Student: The target is a PqqD family protein from Thermococcus, possibly a single domain of it: MEESLLFSPFYKPKIKPLHIISYSDYALCYDYSTGRIFTVNKMGELVLKYSNGSLTIKEIANYVKKDIDEEIDIEIITKDILEFIKHLSKLGLLQNDKEACE

The starting binder is a nanobody: QVQLQESGGGLVQAGGSLRLSCTTSGLDVGKYATSWFRQAPGEEREFVGAIDWSSGRTDYADSVKGRFTISRDNAKNTFYLQMNSLKTEDTAVYYCAAVRIARSIYGTPYEYWGQGTQVTVSS

A model of the two together, with the target as the first chain:
């Protein structure tokens, strides 16, 4: 499957359960199943929160824009979210990245 | 080049105390989140606790909260795990880890781990 197929307009990303430690400017994330650790900024933390298998990437972008209380173009937020979801897929952190082929 | 080295492991009786050190080199401490993990034989690696170098804030797994304390010494590029009231279930290899703090939506892919130090708690 090509990575571009992961992001059809109907794809609803679902992240694996993570241990998340929120600090003021970032969060530390740990995946017990793979042993990987990484950090995200506050926008990334919100994307993880909304990547529950029920929302498309466009819907996630809308919620994130509302939550971050900043004047950022929705198209920029959507591009950043797409790149982050691709990264999560490469790390093995998506539960449903094979379903994106639909 | 970032390097992490644990020290201070050993054999200790239940109820006792032990202090682990993680000495860092090549790490700009303001740009990394640092943490302690442990792994018992046949078990998955478990989060123990973390410290944010810039604020000094700490966080702990429920299983160790109130018994373990993380602290730092910026002058020595070292952070510590003080382990009190040790139990036999604390027996594990303990690892320190560092990961770059994200400046954009997600951080760099590089995570650094120490080699581990054995802690054995006897009854």
């Amino acid at each position: 499957m090509e990575e571009s197929l992961l992001f059809s307009p109907f794809y609803k990303p679902k992240i694996k359960p993570l241990h998340i430690i929120s600090y003021s400017d970032y969060a530390l994330c740990y995946d017990y199943s793979t042993g990987r650790i990484f950090t995200v900024n506050k926008m990334g933390e919100l994307v993880l929160k909304y990547s529950n298998g029920s929302l498309t990437i466009k819907e996630i972008a809308n919620y994130v824009k509302k939550d971050i209380d900043e004047e950022i173009d929705i198209e920029i937020i959507t591009k950043d979210i797409l790149e982050f979801i691709k990264h999560l897929s490469k790390l093995g952190l998506l539960q449903n990245d094979k379903e994106a082929c639909e | 080049q970032v390097q992490l080295q644990e020290s201070g492991g050993g054999l200790v009786q239940a109820g006792g105390s032990l202090r682990l050190s993680c000495t860092t080199s090549g790490l700009d401490v303001g740009k990394y989140a640092t943490s302690w993990f442990r792994q018992a034989p046949g078990e998955e690696r478990e989060f123990v606790g973390a410290i944010d170098w810039s604020s000094g804030r700490t966080d702990y797994a429920d299983s160790v909260k109130g018994r373990f304390t993380i602290s730092r010494d910026n002058a020595k590029n070292t952070f510590y795990l003080q382990m009190n009231s040790l139990k036999t279930e604390d027996t594990a290899v303990y690892y320190c880890a560092a990961v770059r703090i994200a400046r954009s939506i997600y951080g760099t892919p590089y995570e650094y781990w120490g080699q581990g130090t054995q802690v054995t708690v006897s009854s």

Where do they meet?

Tutor: With each chain numbered sequentially, not by an antibody scheme, the nanobody's framework, CDR1 and CDR2 cover target residues including Ile21, Tyr23, Tyr26 and Tyr30. CDR3 follows the target strand from Ile37 to Val40 and reaches the helices bearing Met43 and Phe84. Every structure and outcome here is a computed prediction, not a laboratory measurement.

Student: In the first trial, binder Ser35 in CDR1 grazes target Leu28, while Ala102 in CDR3 packs on target Thr39 and Val40 and hydrogen-bonds to Thr39 through its backbone. What happens to binding with S35D and A102P?

Tutor: It is predicted to get much weaker, and no reliable pose emerges. Proline lacks a backbone NH to donate, and aspartate puts charge near a leucine, so either could be responsible. The starting sequence remains the working design.

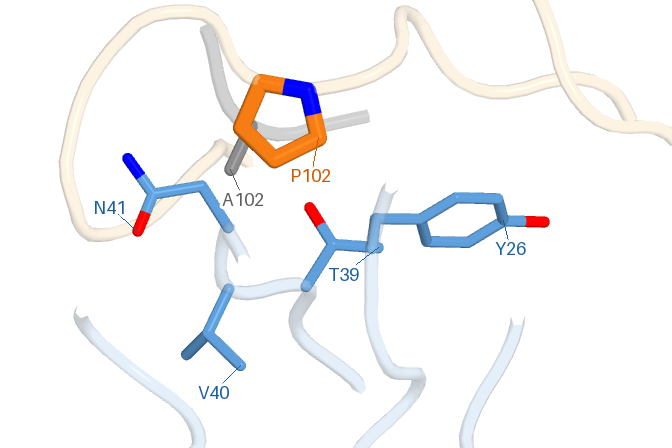
A102P near target Thr39 and Val40, with the old side chain gray, the new one orange and target residues blue. In every panel, a dashed line is a polar contact in that particular model; the text follows the consensus of the predictions, so the two can differ.

Student: In CDR2, Ala50 brushes target Ile21, Tyr23 and Leu28. Asp52 lies against target Tyr23 and Tyr26, hydrogen-bonding to the latter. What do A50Y and D52W do to predicted binding?

Tutor: Decline, and a large one. The complex cannot be modelled with confidence. Two big rings may crowd this surface, and tryptophan cannot accept a hydrogen bond as aspartate can.

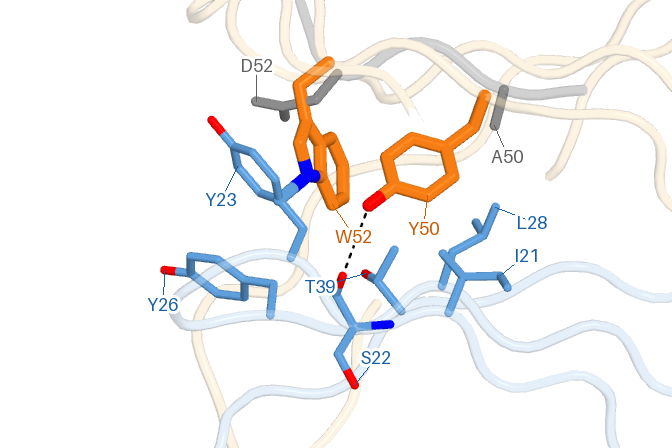
A50Y and D52W beside target Ile21, Tyr23, Tyr26 and Leu28.

Student: Binder Ala33 rests on target Tyr26, and Ala97 just reaches target Ile37. With A33E and A97S, does the binder hold on any differently?

Tutor: Yes, it is predicted to lose hold, and its placement becomes uncertain. Both replacements add polarity beside largely nonpolar side chains, which may be costly.

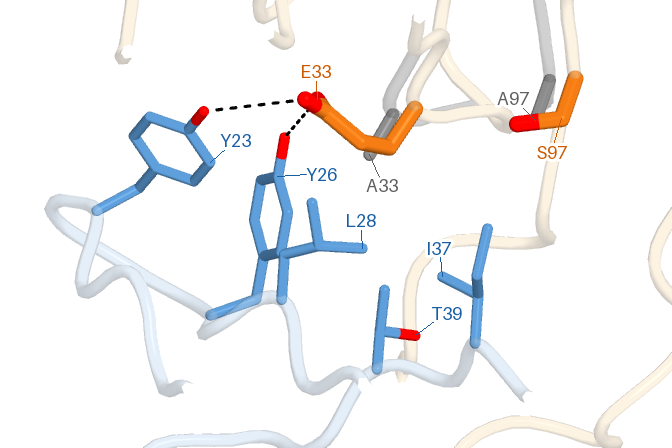
A33E and A97S with target Tyr26, Leu28 and Ile37.

Student: In CDR3, Ile101 packs on target Tyr26, and Tyr106 on target Phe84 and His87. Are I101Y and Y106L deleterious?

Tutor: Yes, deleterious in the prediction. Tyr101 keeps the packing and adds a hydrogen bond to target Tyr26, while Leu106 keeps its partners and also reaches target Phe38 and Leu91. These contacts don't explain the decline, and we keep the starting design.

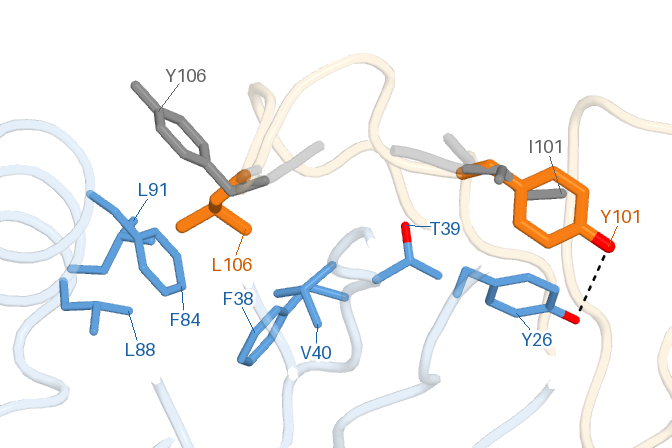
I101Y and Y106L among target Tyr26, Phe38, Phe84 and Leu91.

Student: Binder Ala33 and Ile101 both touch target Tyr26. Is A33G with I101L a neutral change?

Tutor: No, it's predicted to be detrimental, with no dependable pose. Removing a methyl group and moving a branch point might loosen the fit around that ring.

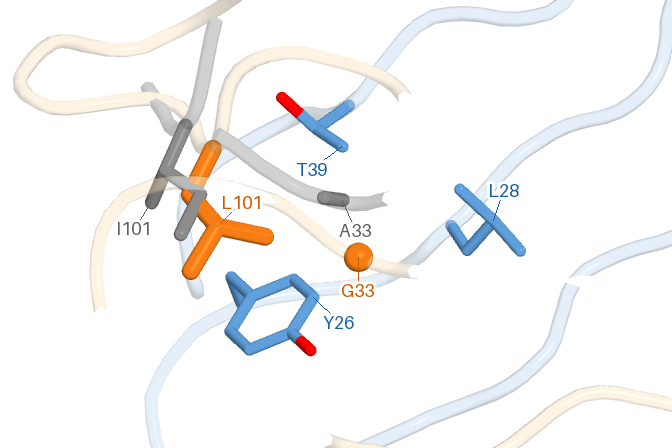
A33G and I101L around target Tyr26.

Student: Binder Ile105 touches target Met43, Gly44, Asp80 and Phe84, and shares a backbone hydrogen bond with Asn41. Its neighbor Tyr106 lies on target Phe84 and His87. Is the variant with I105M and Y106N a stronger binder?

Tutor: Yes, predicted stronger, and it becomes the working design. Met105 keeps the packing and adds target Ile81. Asn106 hydrogen-bonds to the backbone of target Asp80 and Phe84 and packs on Glu83 and Phe84. Binder Val99 also gains target Thr39, though backbone bonds from binder positions 104, 105 and 107 disappear. A flexible nonpolar chain beside a small amide seems to suit these helices, but the credit belongs to the pair.

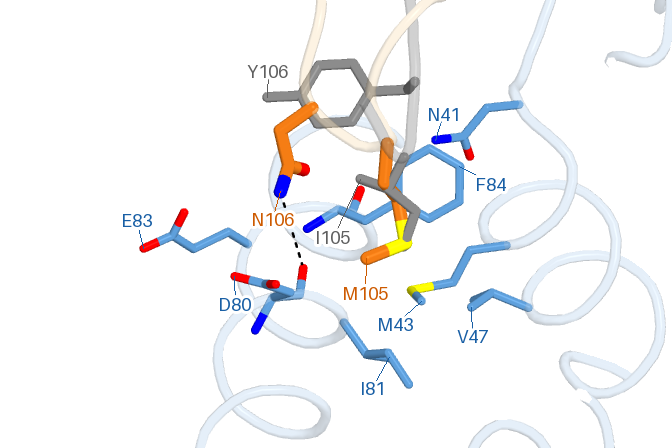
I105M and Y106N against target Met43, Asp80, Ile81, Glu83 and Phe84.

Student: Binder Ala33 sits on target Tyr26, and Thr108 in CDR3 skims target His87. What happens if we go with A33L and T108F?

Tutor: Nothing really; predicted binding is roughly unchanged. Leu33 adds target Tyr23 and Leu28, and Phe108 meets target Phe84, His87, Leu88 and Leu91. There appears to be room for nonpolar bulk, but it brings no net gain, so neither is kept.

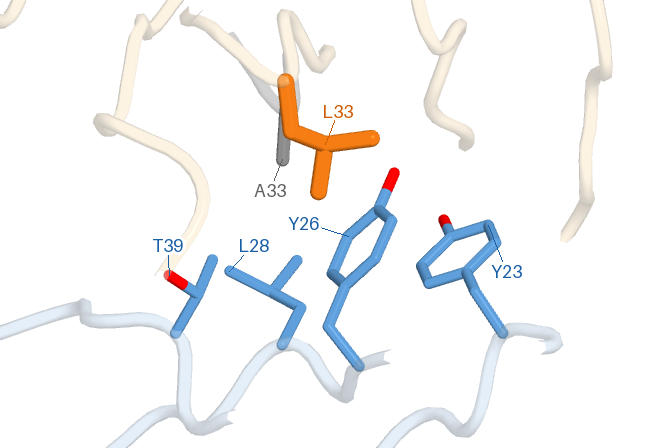
A33L beside target Tyr23, Tyr26 and Leu28.

Student: Binder Ser35 now grazes target Ile37, and Asp52 still packs on target Tyr23 and Tyr26 and hydrogen-bonds to Tyr26. A verdict on the computed effect of S35M and D52N?

Tutor: Decline. Met35 packs on target Leu28 and Ile37, while Asn52 trades the Tyr26 bond for one to target Asp25, which binder Ser54 also engages. Farther off, Val99 loses target Thr39 and Asn106 its bond to target Asp80. The new contacts may come at the expense of how CDR3 sits.

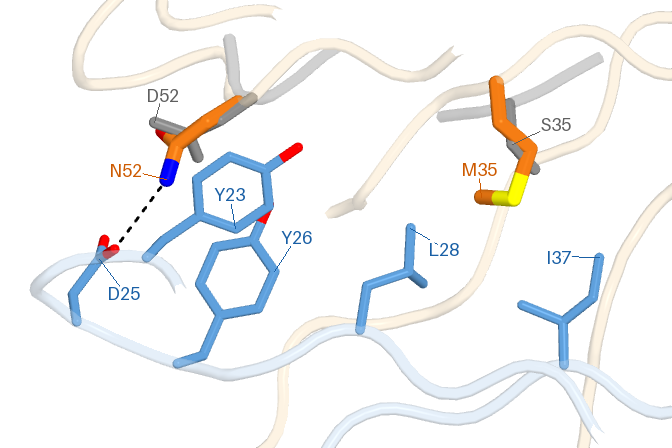
S35M and D52N with target Asp25, Tyr26, Leu28 and Ile37.

Student: In CDR3, Arg100 bonds to target Thr39 through its backbone, and Pro109 hardly reaches that residue. If we swap in R100Q and P109I, does the hold change?

Tutor: Yes, it is predicted to hold on better, and both replacements enter the working design. Gln100 keeps the backbone bond and Ile109 stays marginal, so their own contacts offer no explanation. Binder Met105 shifts from target Gly44 to Val47, hinting that the loop settles differently.

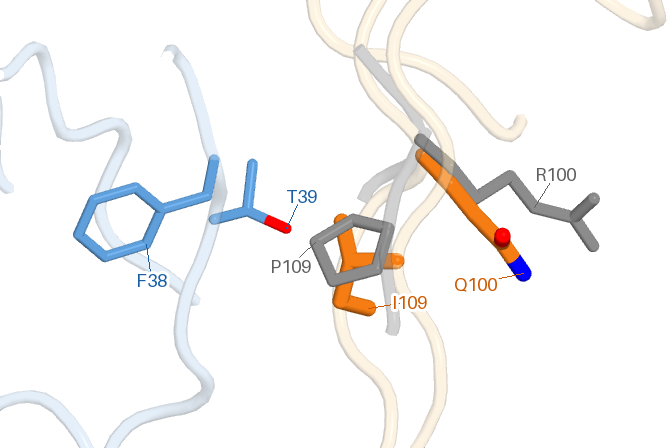
R100Q and P109I near target Phe38 and Thr39.

Student: Binder Val99 nestles among target Leu28, Ile37, Phe38 and Thr39, and Asn106 bonds to the backbone of target Asp80 and Phe84. Are V99L and N106D deleterious?

Tutor: Yes, severely so in the prediction. Leu99 retains only target Ile37, and Asp106 loses its hydrogen bonds and touches target His87 instead. Leucine may be too long for this spot, and aspartate's side chain cannot donate to backbone carbonyls as asparagine's can.

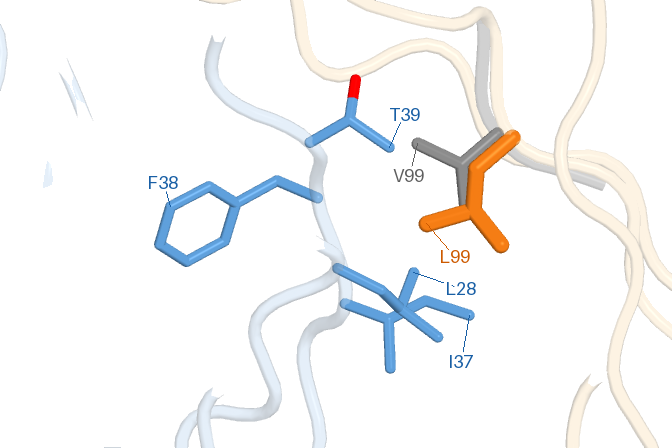
V99L among target Leu28, Ile37, Phe38 and Thr39.

Student: Arg57 in CDR2 packs on target Tyr23 and hydrogen-bonds to the backbone of Ser22. Arg103 in CDR3 brushes target Asn41. Are R57M and R103Q neutral?

Tutor: Yes, neutral as modelled. Met57 keeps the packing without the bond, and Gln103 remains peripheral. Neither charge seems essential, but the working design stays as it is.

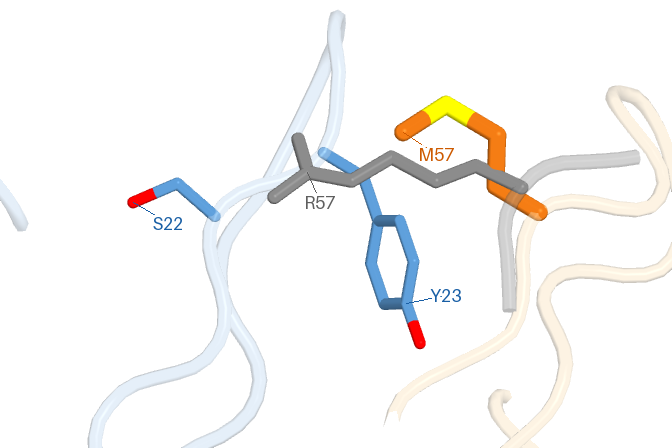
R57M next to target Ser22 and Tyr23.

Student: Binder Ile101 leans on target Tyr26, and Ala102 on target Thr39 and Val40, with its backbone bond to Thr39. Do I101M and A102L make a stronger binder?

Tutor: No, it's predicted to be far weaker, without a trustworthy pose. Changing adjacent side chains may disturb the way this stretch lies along the target strand.

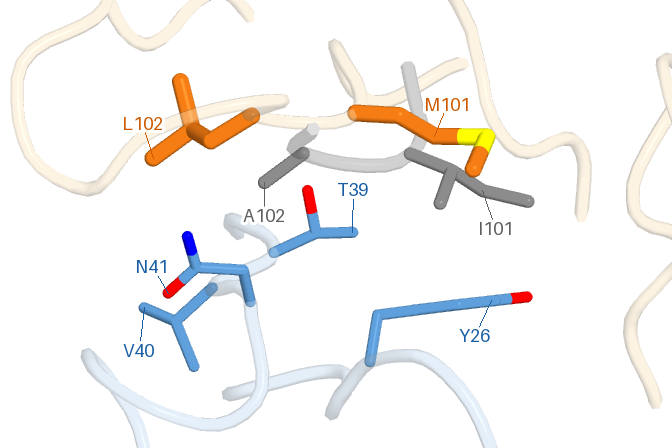
I101M and A102L with target Tyr26, Thr39 and Val40.

Student: Binder Ser35 has only its light touch on target Ile37, while Val99 packs on target Leu28 and Ile37 through Thr39. What happens with S35R and V99S?

Tutor: Predicted binding gets much weaker, and no convincing complex forms. Serine gives up valine's nonpolar surface, and arginine brings a long, charged chain toward the same greasy patch. Either could be the cause.

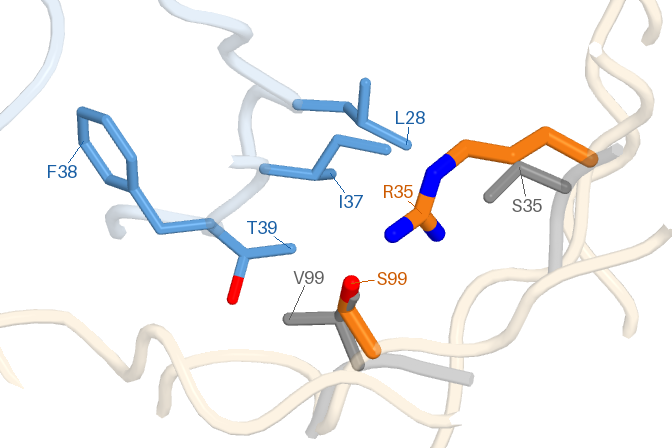
S35R and V99S by target Leu28, Ile37, Phe38 and Thr39.

Student: Binder Gln100 has its backbone bond to target Thr39, and Asn106 its bonds to the backbone of target Asp80 and Phe84. What is the prediction for restoring the original residues with Q100R and N106Y?

Tutor: Decline, a steep one. Arg100 keeps the Thr39 bond, but Tyr106 returns to target Phe84 and His87 without asparagine's hydrogen bonds. Binder residues 104 and 105 regain their backbone bonds to target Asn41, and Val99 loses target Thr39. So Met105 and Ile109 do not sustain the gains by themselves. Losing Asn106 is the likelier cause, though it isn't isolated.

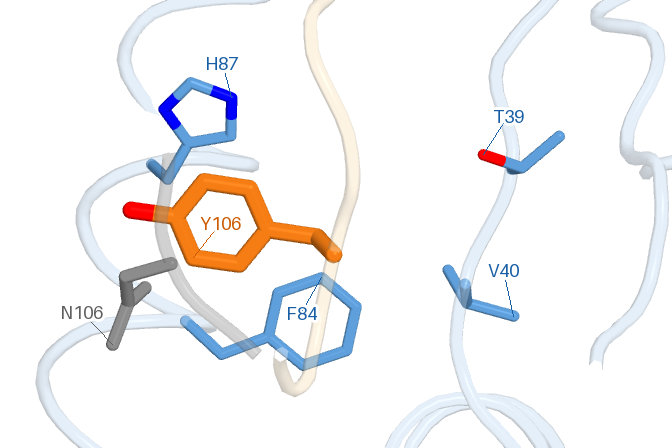
N106Y near target Phe84 and His87, with the old binder laid onto the new pose.

Student: In CDR3, Ser104 lightly touches target Asn41, and Glu111 does the same with target Ile37. Do S104G and E111D alter the hold?

Tutor: Yes, it is predicted to lose hold badly. Gly104 makes a backbone bond to target Asn41, and Asp111 forms a salt bridge with target Arg36 and bonds to the backbone of Ile37. Yet Val99 loses target Thr39, Met105 loses target Val47, and Asn106 its bond to target Asp80. The attractive new bonds may draw the loop out of a better position.

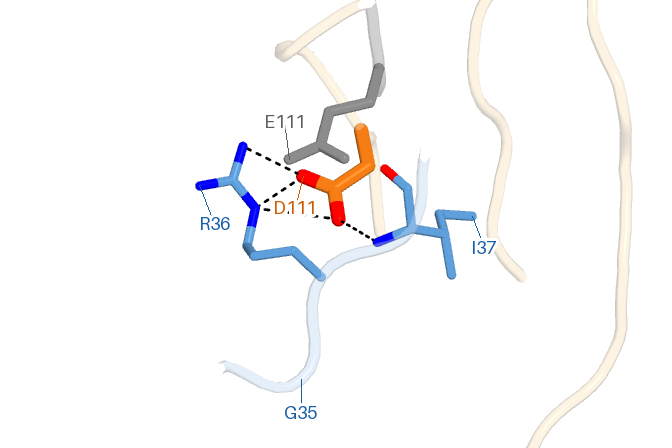
E111D beside target Gly35, Arg36 and Ile37.

Student: Binder Ala33 contacts target Tyr26, and Ala102 contacts target Thr39 and Val40. Are A33T and A102R deleterious?

Tutor: Yes, deleterious by prediction. Thr33 adds target Leu28, while Arg102 keeps alanine's contacts and adds a hydrogen bond to the backbone of target Thr39. A large side chain can therefore be modelled at 102, and the contacts leave this loss unexplained.

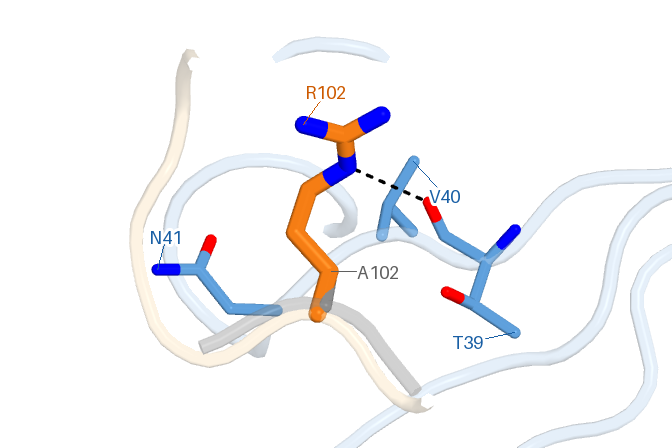
A102R against target Thr39, Val40 and Asn41.

Student: Which design comes out best overall?

Tutor: The one carrying R100Q, I105M, Y106N and P109I. It is predicted to bind far better than the start, with a confidently modelled interface.

Its sequence is: QVQLQESGGGLVQAGGSLRLSCTTSGLDVGKYATSWFRQAPGEEREFVGAIDWSSGRTDYADSVKGRFTISRDNAKNTFYLQMNSLKTEDTAVYYCAAVQIARSMNGTIYEYWGQGTQVTVSS

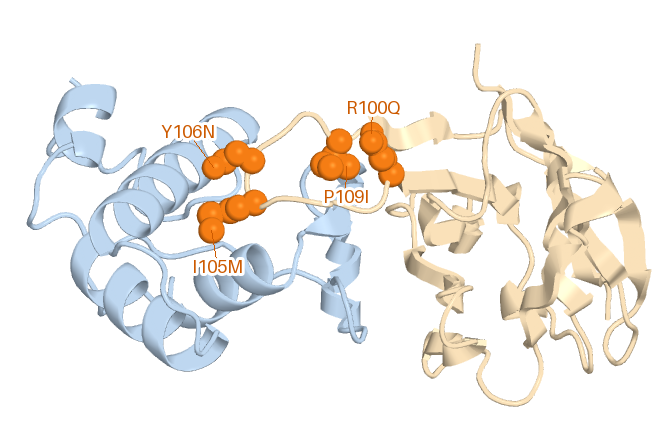
The final complex, with the target pale blue, the binder pale orange and side chains that differ from the start as orange spheres.

Student: What does this target want from a binder?

Tutor: The predictions favor a CDR3 lying along the target strand, with compact, nonpolar Val99 against Leu28 and Ile37 through Thr39, and binder backbone at 100 and 102 bonding to Thr39. At the helices, they favor flexible, nonpolar Met105 reaching target Met43, Val47, Ile81 and Phe84, beside an amide at 106 that bonds to the target backbone. Gln100 and Ile109 are favored together, for reasons that remain unclear.

Around target Tyr26, they favor keeping Asp52 as a hydrogen-bond partner, with nonpolar support from Ala33 and Ile101. Framework Phe37, Phe47 and Trp113 supply aromatic packing on target His19, Ile21, Tyr30 and Ile37. Binder positions 33, 57, 103 and 108 show some tolerance.

The predictions disfavor charge at binder position 35, large rings at 50 and 52, and the replacements tried at 99, 101 and 102, although all were made in pairs, so individual blame is uncertain. They also warn against chasing extra contacts that cost Val99, Met105 and Asn106 their fit.